The target is L-rhamnose mutarotase from Streptomycetaceae.

Target sequence: MRVALHTKVRADRVAEYEAAHREVPEELTAAIRAAGVTEWTIWRSGTDLFHLLDVADYPAMIAELEKLPVNTAWQARMAGLLDVAHDYSADGADASLPVVWEL

Starting antibody Fv, with heavy and light chains each numbered sequentially: VH: QVQLVESGGGVVQPGRSLRLSCAASGFELSENFMHWVRQAPGKGLEWVAVINPDGDETYSVDSVKGRFTISRDNSKNTLFLQMNSLRAEDTAVYYCAKEIFFGSPGGRLTVWGQGTTVTVSS VL: QSVLTQPPSVSAAPGQKVTISCSGSSSVSSSALVSWYQQLPGTAPKLLIYDNKWRPSGIPDRFSGSKSGTSTTLGITGLQTGDEADYYCGTKLPGNPVKVFGGGTKLTVL

A model of the two together, with the target as the first chain:
């Protein structure tokens, strides 16, 4: 299944966010693939981040990754870079994005 | 394997203070968003406070701002709620809860403690 | 007054279907993500649905969530007596990680 997400990076942390993603731990990428993810791309426009995942079972992926120390450490690092106080609940800005049309 | 246990509830008079504890096992508090949620007798759930993984950002509901402080001790893997200037309307069961943060805070409170009861009465 | 409004109670017989609504006030974005929690008598709440529609592992597919505008619905099919509980919707407010819950719905199975 394909899952689209919208997240937001802190305005003063854009460079740090991009640098972190050039050095994603190999243990984490291996775990992401083992959790059933075949594709994951992140695009940035200003402070907006758009994700597209191709994953077998999205809730199962979250449950598997949640157990892993490498993922929980990565998510804690991302929580410091992402604008968690600047809500993604604006129209069309929420994490799990709905499909509008598909060819 | 993942568990949260609250303690420190009791009966106190209005205007007094109480400190709640939430002992975590099976995960690191320093890697998670942690919450306090309360439930008055016969009433619904009310969110109280949250602390981020770094511990440098906290948020609370307006009715407790200036009176309640969420904090933690990473060396003891324990979350706290310091409750000052207690009022009758603070009477509730208090739960701590762990959020699954995956790219955003999403309100995914997946692990809850059993709760600890606070009664504020004269 | 409530940011999220739920009916105070719903009921249906075992094996039937029931829906529980969660209506957002004007302060709730039409794109806000909603979670559902089940609270069995005398227990802590349990996450049932997150991000409007996703089931955590271990939640049976007879529980479903959907959203249209600021209104969200929990659907339960094949009702069992063990489903008798209080159900809460929850969302976060715009601009910070603050959470808000609906008033809760008591489901009676009879």
């Amino acid at each position: 299944m394909r899952v689209a997400l919208h997240t937001k990076v802190r305005a003063d942390r854009v460079a740090e966010y991009e640098a972190a993603h050039r050095e994603v731990p190999e243990e984490l990428t291996a775990a992401i693939r083992a959790a059933g993810v075949t594709e994951w791309t992140i695009w940035r426009s200003g402070t907006d981040l758009f994700h597209l995942l191709d994953v077998a079972d999205y809730p199962a992926m979250i449950a598997e990754l949640e157990k892993l120390p490498v993922n929980t450490a990565w998510q804690a690092r991302m929580a410091g870079l992402l604008d968690v106080a600047h809500d993604y609940s604006a129209d069309g800005a929420d994490a799990s994005l709905p499909v509008v049309w598909e060819l | 394997q993942v568990q949260l246990v609250e303690s420190g509830g009791g009966v106190v008079q209005p205007g007094r203070s109480l400190r709640l504890s939430c002992a975590a096992s099976g995960f690191e508090l320093s890697e998670n968003f942690m919450h306090w949620v309360r439930q008055a007798p016969g009433k619904g759930l009310e969110w109280v406070a949250v602390i981020n993984p770094d511990g440098d950002e906290t948020y609370s509901v307006d009715s407790v701002k200036g009176r309640f402080t969420i904090s933690r001790d990473n060396s003891k893997n324990t979350l706290f709620l310091q409750m000052n200037s207690l009022r009758a309307e603070d009477t509730a069961v208090y739960y701590c809860a762990k959020e699954i943060f995956f790219g955003s805070p999403g309100g995914r409170l997946t692990v809850w403690g059993q709760g600890t009861t606070v009664t504020v009465s004269s | 007054q409530s940011v999220l409004t739920q009916p105070p109670s719903v009921s249906a017989a075992p094996g039937q279907k029931v829906t529980i609504s969660c209506s957002g006030s004007s302060s709730v974005s039409s794109s806000a993500l909603v979670s559902w929690y089940q609270q069995l008598p005398g227990t802590a709440p349990k996450l049932l649905i997150y991000d409007n529609k996703w089931r955590p592992s271990g939640i049976p597919d007879r529980f479903s969530g959907s959203k249209s505008g600021t209104s969200t619905t929990l659907g339960i099919t094949g009702l069992q007596t063990g489903d008798e509980a209080d159900y809460y919707c929850g969302t976060k407010l715009p601009g910070n990680p603050v959470k808000v819950f609906g008033g809760g719905t008591k489901l009676t199975v009879l």

All structures and binding outcomes here are model predictions, so experiments might show something different.

Does the heavy G103L candidate hold onto the target as well as the starting design?

Result: Yes, and it is predicted to hold better. Leucine keeps this CDR-H3 position's backbone hydrogen bond to target Q75 and adds packing against target W40 and H51, probably filling space that glycine leaves empty. This candidate becomes the current lead.

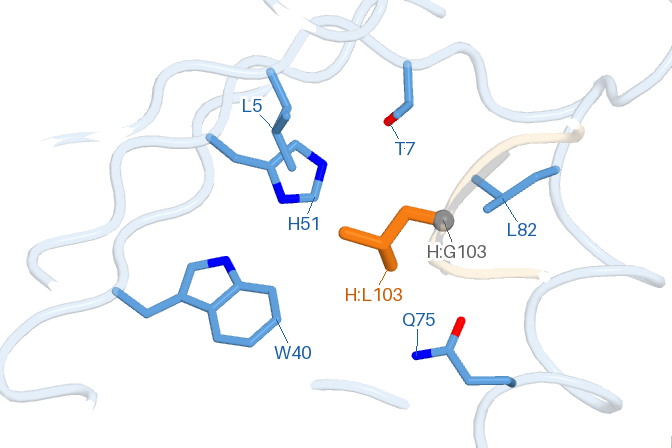
Heavy G103L near target W40, H51 and Q75, with the old side chain gray, the new one orange and target residues blue. Throughout, dashed lines are the polar contacts of just the one model drawn; the description keeps to bonds found in a majority of the models.

Good or bad for binding: light Y50V?

Result: Bad, by prediction. The framework tyrosine rests against target I62, whereas valine makes no lasting contact and is probably too short to reach. Light K92 also loses a hydrogen bond to the backbone of target H86. The tyrosine stays.

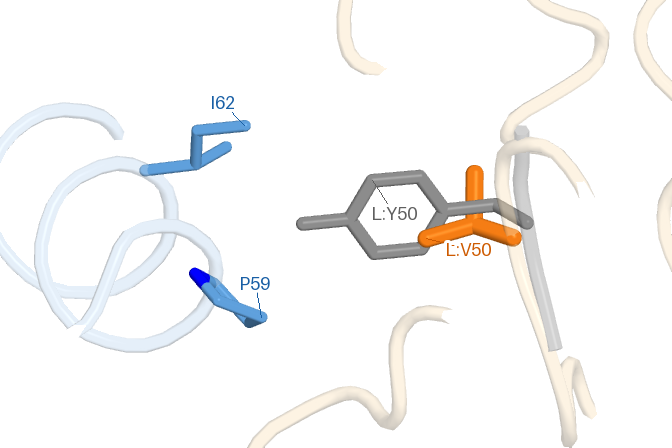
Light Y50V beside target P59 and I62.

What is the expected effect of heavy E31L with heavy F33L?

Result: They are expected to diminish binding greatly. In the current lead's CDR-H1, E31 lies against target T72 and A73, and F33 against target A79. The candidate cannot be placed reliably on the target, so its contacts are unknown and neither mutation can be singled out. Both are dropped.

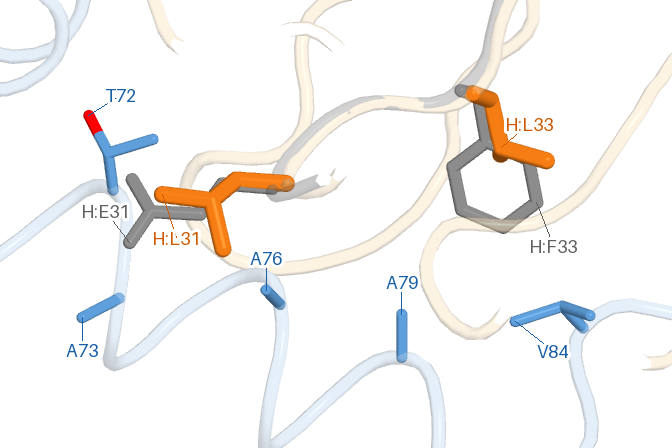
Heavy E31L and F33L, laid onto the current lead's pose, near target T72, A73 and A79.

Relative to the current lead, how should heavy F102I, heavy P105L and light S29H fare together?

Result: Binding is predicted to be severely impaired. In the lead, heavy F102 nestles among target W40, Y58, M61 and I62, heavy P105 meets target V84, and light S29 meets target S89. No dependable binding arrangement emerges for the candidate. Disrupted CDR-H3 packing is a plausible but unproven cause, and the lead stands.

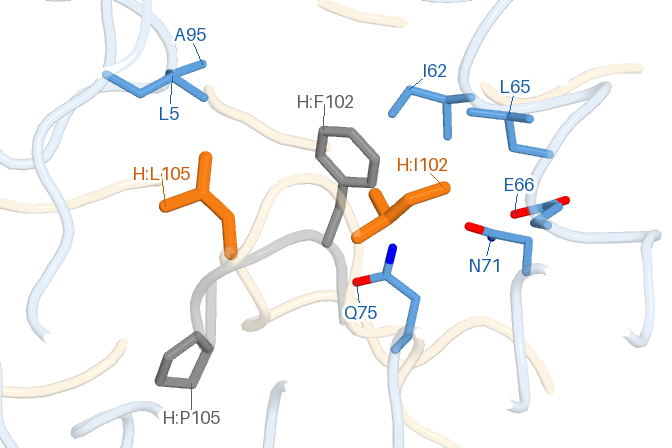
Heavy F102I and P105L with target L5, I62, L65 and Q75.

Does the heavy S104I candidate grip the target as well as the current lead?

Result: Yes, and its predicted grip is far better. Serine at this CDR-H3 position only grazes target A95, while isoleucine packs against both target L5 and A95. A larger hydrophobic side chain seems to suit this nonpolar patch. The mutation joins heavy G103L in the current lead.

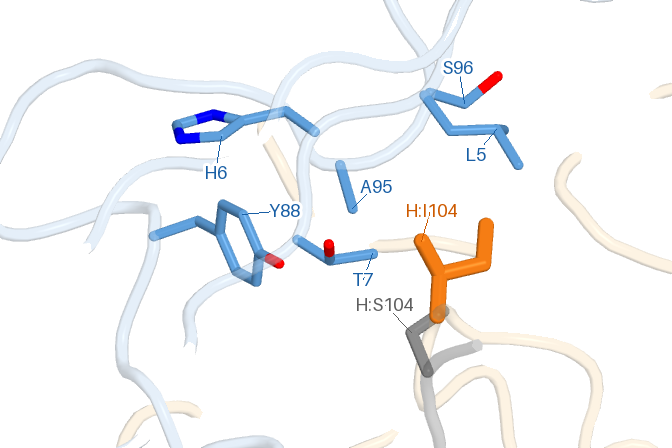
Heavy S104I among target L5, Y88 and A95.

Good or bad for binding: heavy E28P, E31Y and I104K together?

Result: Very bad, as modelled. Heavy position 28 makes no stable contact either way. Heavy Y31 gains packing with target A76 but lacks glutamate's hydrogen bond to target T72. Heavy K104 trades target L5 and A95 for target T7, D87 and a hydrogen bond to the H6 backbone. Placing a charge in a nonpolar site may be costly, though that mutation is not isolated. None is kept.

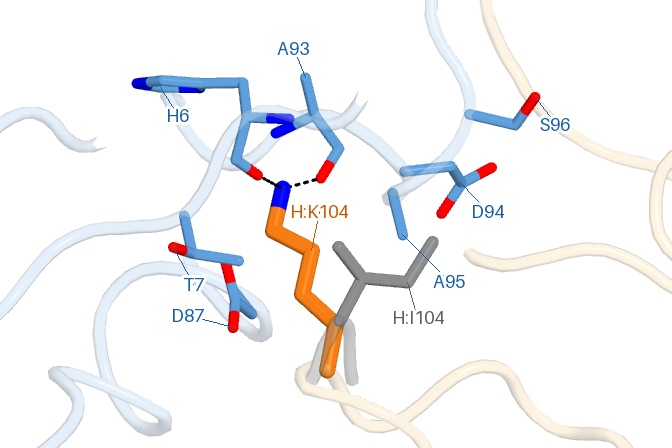
Heavy I104K near target H6, T7 and D87.

What effect on binding is expected from heavy I104P?

Result: It is expected to diminish binding sharply. Proline still touches target L5 and A95, but neighboring heavy L103 loses its packing with target W40 and its backbone hydrogen bond to target Q75, finding other partners instead. The constrained proline backbone probably distorts the loop. Isoleucine stays.

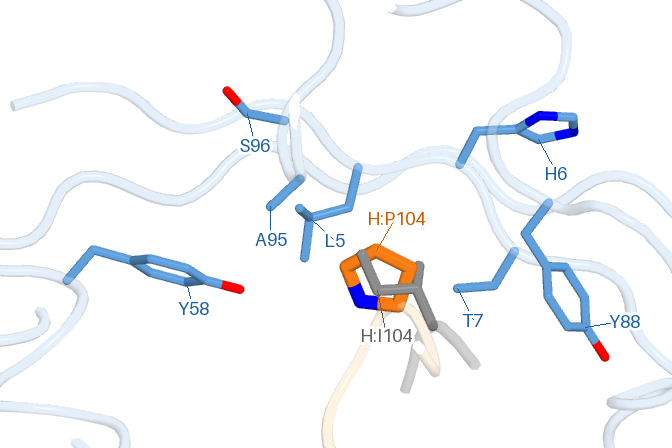
Heavy I104P with target L5, T7, Y58 and A95.

How does a candidate with heavy F33Y, heavy R108H and light S29E compare with the current lead?

Result: Its predicted binding is much weaker. Heavy Y33 preserves the contact with target A79, but heavy H108 loses arginine's faint touch on target Y58 and I62, and light E29 loses serine's contact with target S89. The salt bridge from heavy E57 to target R10 also disappears. The blame cannot be divided, and all three are discarded.

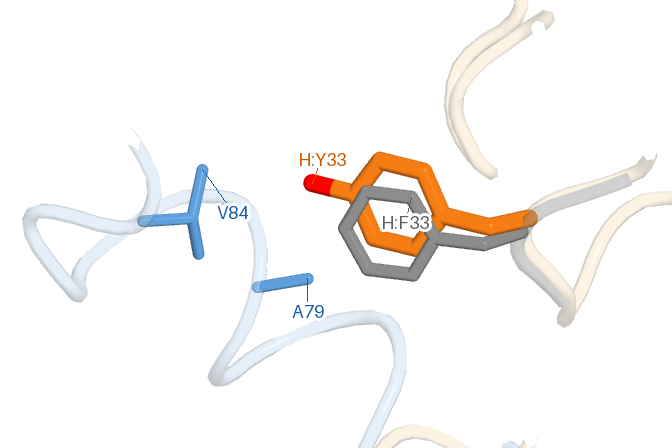
Heavy F33Y beside target A79 and V84.

Does the heavy E57R candidate hold on as well as the current lead?

Result: No, it is predicted to hold less well. Glutamate in CDR-H2 forms a salt bridge with target R10, whereas arginine puts a second positive charge beside it. Exchanging attraction for repulsion likely explains the decline, and glutamate is retained.

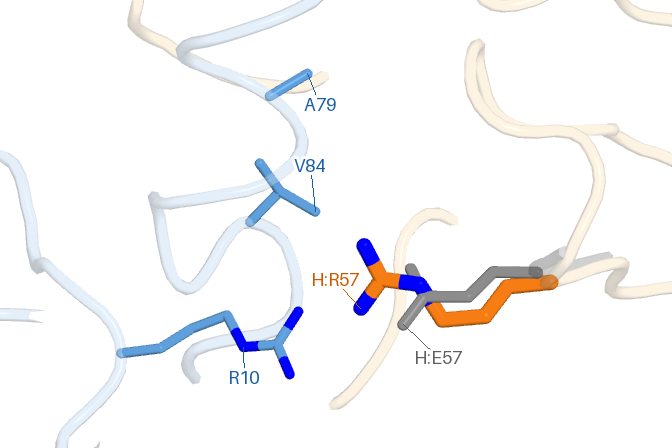
Heavy E57R near target R10.

Good or bad for binding: heavy F102L with light S31D and L33V?

Result: Very bad, according to the prediction. In the current lead, heavy F102 contacts target W40, M61, I62 and Q75, light S31 hydrogen-bonds to the backbone of target A93, and light L33 skims target A95 and S96. The candidate's placement is too uncertain to read new contacts. Losing the aromatic ring may matter, but so may either CDR-L1 mutation. The lead is unchanged.

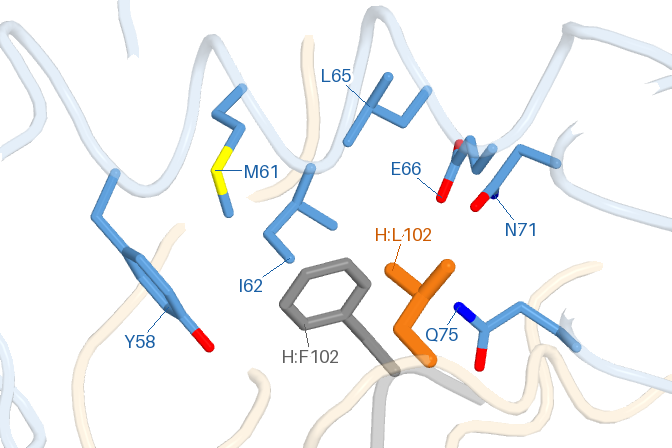
Heavy F102L among target M61, I62, L65 and Q75.

What should light Y50V with light P94K do to binding?

Result: The pair is expected to diminish it greatly. Light V50 gives up tyrosine's glancing contacts with target Y58, P59 and I62, while light K94 in CDR-L3 rests on target D87 as proline does. Elsewhere, heavy I104 loses target L5, and CDR-L1 loses target S89 and A93. Light Y50V, unfavorable alone in an earlier lead, may contribute. Neither is adopted.

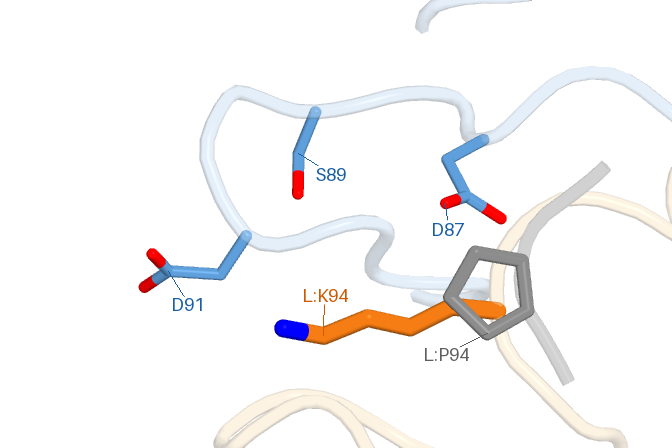
Light P94K near target D87, S89 and D91.

Relative to the current lead, what is the outlook for heavy E31Y with heavy I104K?

Result: Binding is predicted to be strongly impaired, even without heavy E28P. Heavy Y31 again gains target A76 but forfeits the hydrogen bond to target T72. Heavy K104 touches target T7 and A95 and bonds to the H6 backbone, but leaves target L5. The new contacts apparently fail to compensate, although either mutation could be responsible. The lead stands.

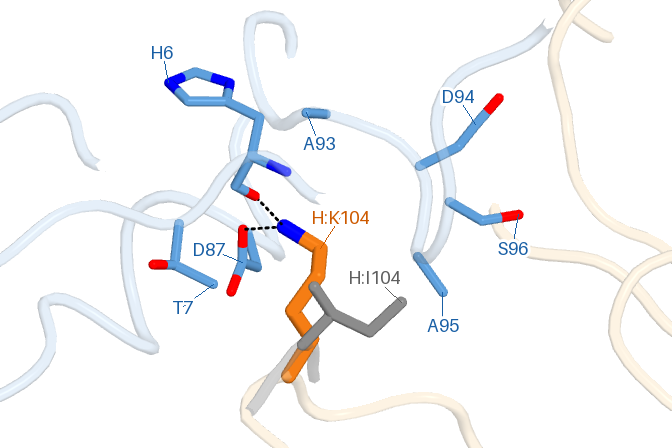
Heavy I104K with target H6, T7 and A95.

Does the heavy P105I candidate match the current lead's hold on the target?

Result: No, its computed hold is far weaker. Proline sits against target V84, but isoleucine meets target L5 and T7, and the binding pose moves. Heavy F101 loses target Q75 and A79, and heavy I100 loses target E66. Proline, which is kept, probably helps hold CDR-H3 in shape.

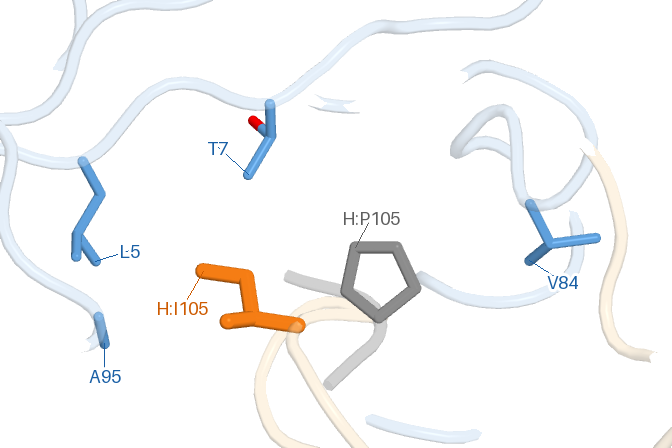
Heavy P105I among target L5, T7 and V84.

Good or bad for binding: heavy D54G with light P97L?

Result: Good, by prediction. In CDR-L3, light P97 only brushes target A85, whereas leucine packs against target V84 and A85. In CDR-H2, heavy G54 gives up a marginal contact with target G80. Added hydrophobic packing is a plausible explanation, though neither mutation is tested alone. Both enter the current lead.

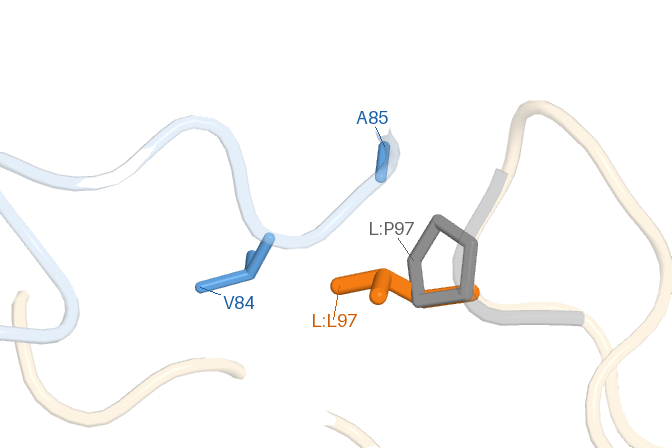
Light P97L beside target V84 and A85.

What is the expected effect of heavy P105A with light S30R and L97V?

Result: They are expected to diminish binding. Heavy A105 only grazes target V84 and Y88, and neighboring heavy I104 loses target A95. Light V97 retains target V84 and A85, while light R30 swaps a faint contact with target D94 for faint ones with target A90 and D91. Looser CDR-H3 packing may be the cause, and none is carried forward.

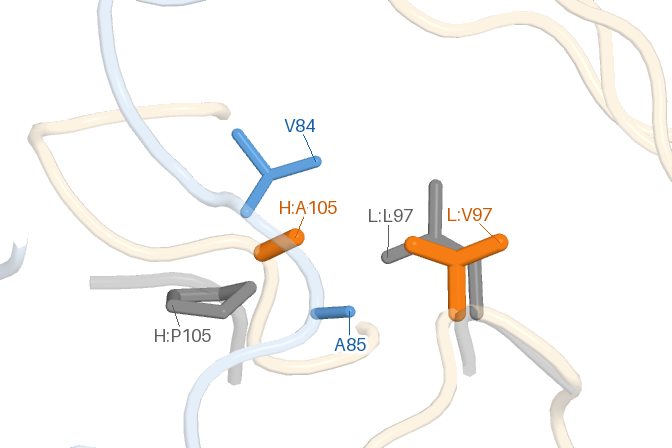
Light L97V and heavy P105A near target V84 and A85.

Against the current lead, how should heavy L29V, heavy I100L and light P56Y fare together?

Result: Binding is predicted to improve. Heavy L100 keeps isoleucine's contact with target E66 and adds target I62. In CDR-L2, light Y56 packs against and hydrogen-bonds to target E66, where proline has no lasting contact. Heavy position 29 has no steady partner either way. The gains seem to outweigh heavy E31's loss of target T72, though no single mutation can take the credit. All three are kept.

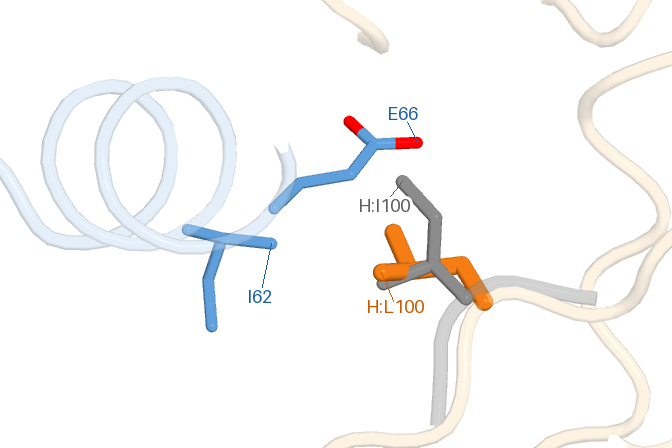
Heavy I100L beside target I62 and E66.

This last candidate is the best overall, with predicted binding far better than the starting design's. It carries heavy L29V, D54G, I100L, G103L and S104I, plus light P56Y and P97L.

Final sequence: VH: QVQLVESGGGVVQPGRSLRLSCAASGFEVSENFMHWVRQAPGKGLEWVAVINPGGDETYSVDSVKGRFTISRDNSKNTLFLQMNSLRAEDTAVYYCAKELFFLIPGGRLTVWGQGTTVTVSS VL: QSVLTQPPSVSAAPGQKVTISCSGSSSVSSSALVSWYQQLPGTAPKLLIYDNKWRYSGIPDRFSGSKSGTSTTLGITGLQTGDEADYYCGTKLPGNLVKVFGGGTKLTVL

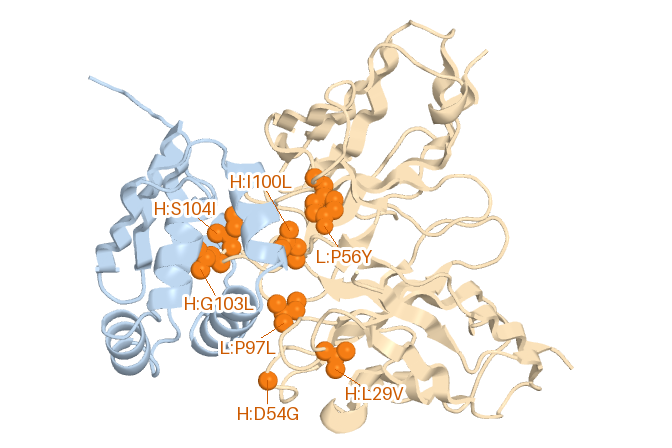
The final complex, with the target pale blue, the binder pale orange and side chains that differ from the start as orange spheres.

For this target, the predictions favor a hydrophobic CDR-H3. The clearest cases are heavy L103 against target W40 and H51, heavy I104 against target L5 and A95, and a proline at heavy 105 beside target V84. Aromatic heavy F101 and F102 extend this core, F101 on target Q75, A79 and V84, and F102 among target W40, M61, I62 and L65.

Around the core, they favor acidic heavy E57 opposite target R10 and tyrosine over valine at light 50, while basic heavy K98 pairs with target E66. Leucines at heavy 100 and light 97 and a hydrogen-bonding tyrosine at light 56 also look useful, though only tested in combinations.

The predictions argue against proline at heavy 104, isoleucine at heavy 105 and a positive charge facing target R10. With less certainty about the individual cause, they also disfavor combinations that put lysine at heavy 104, shrink heavy F102, or replace heavy E31 or F33.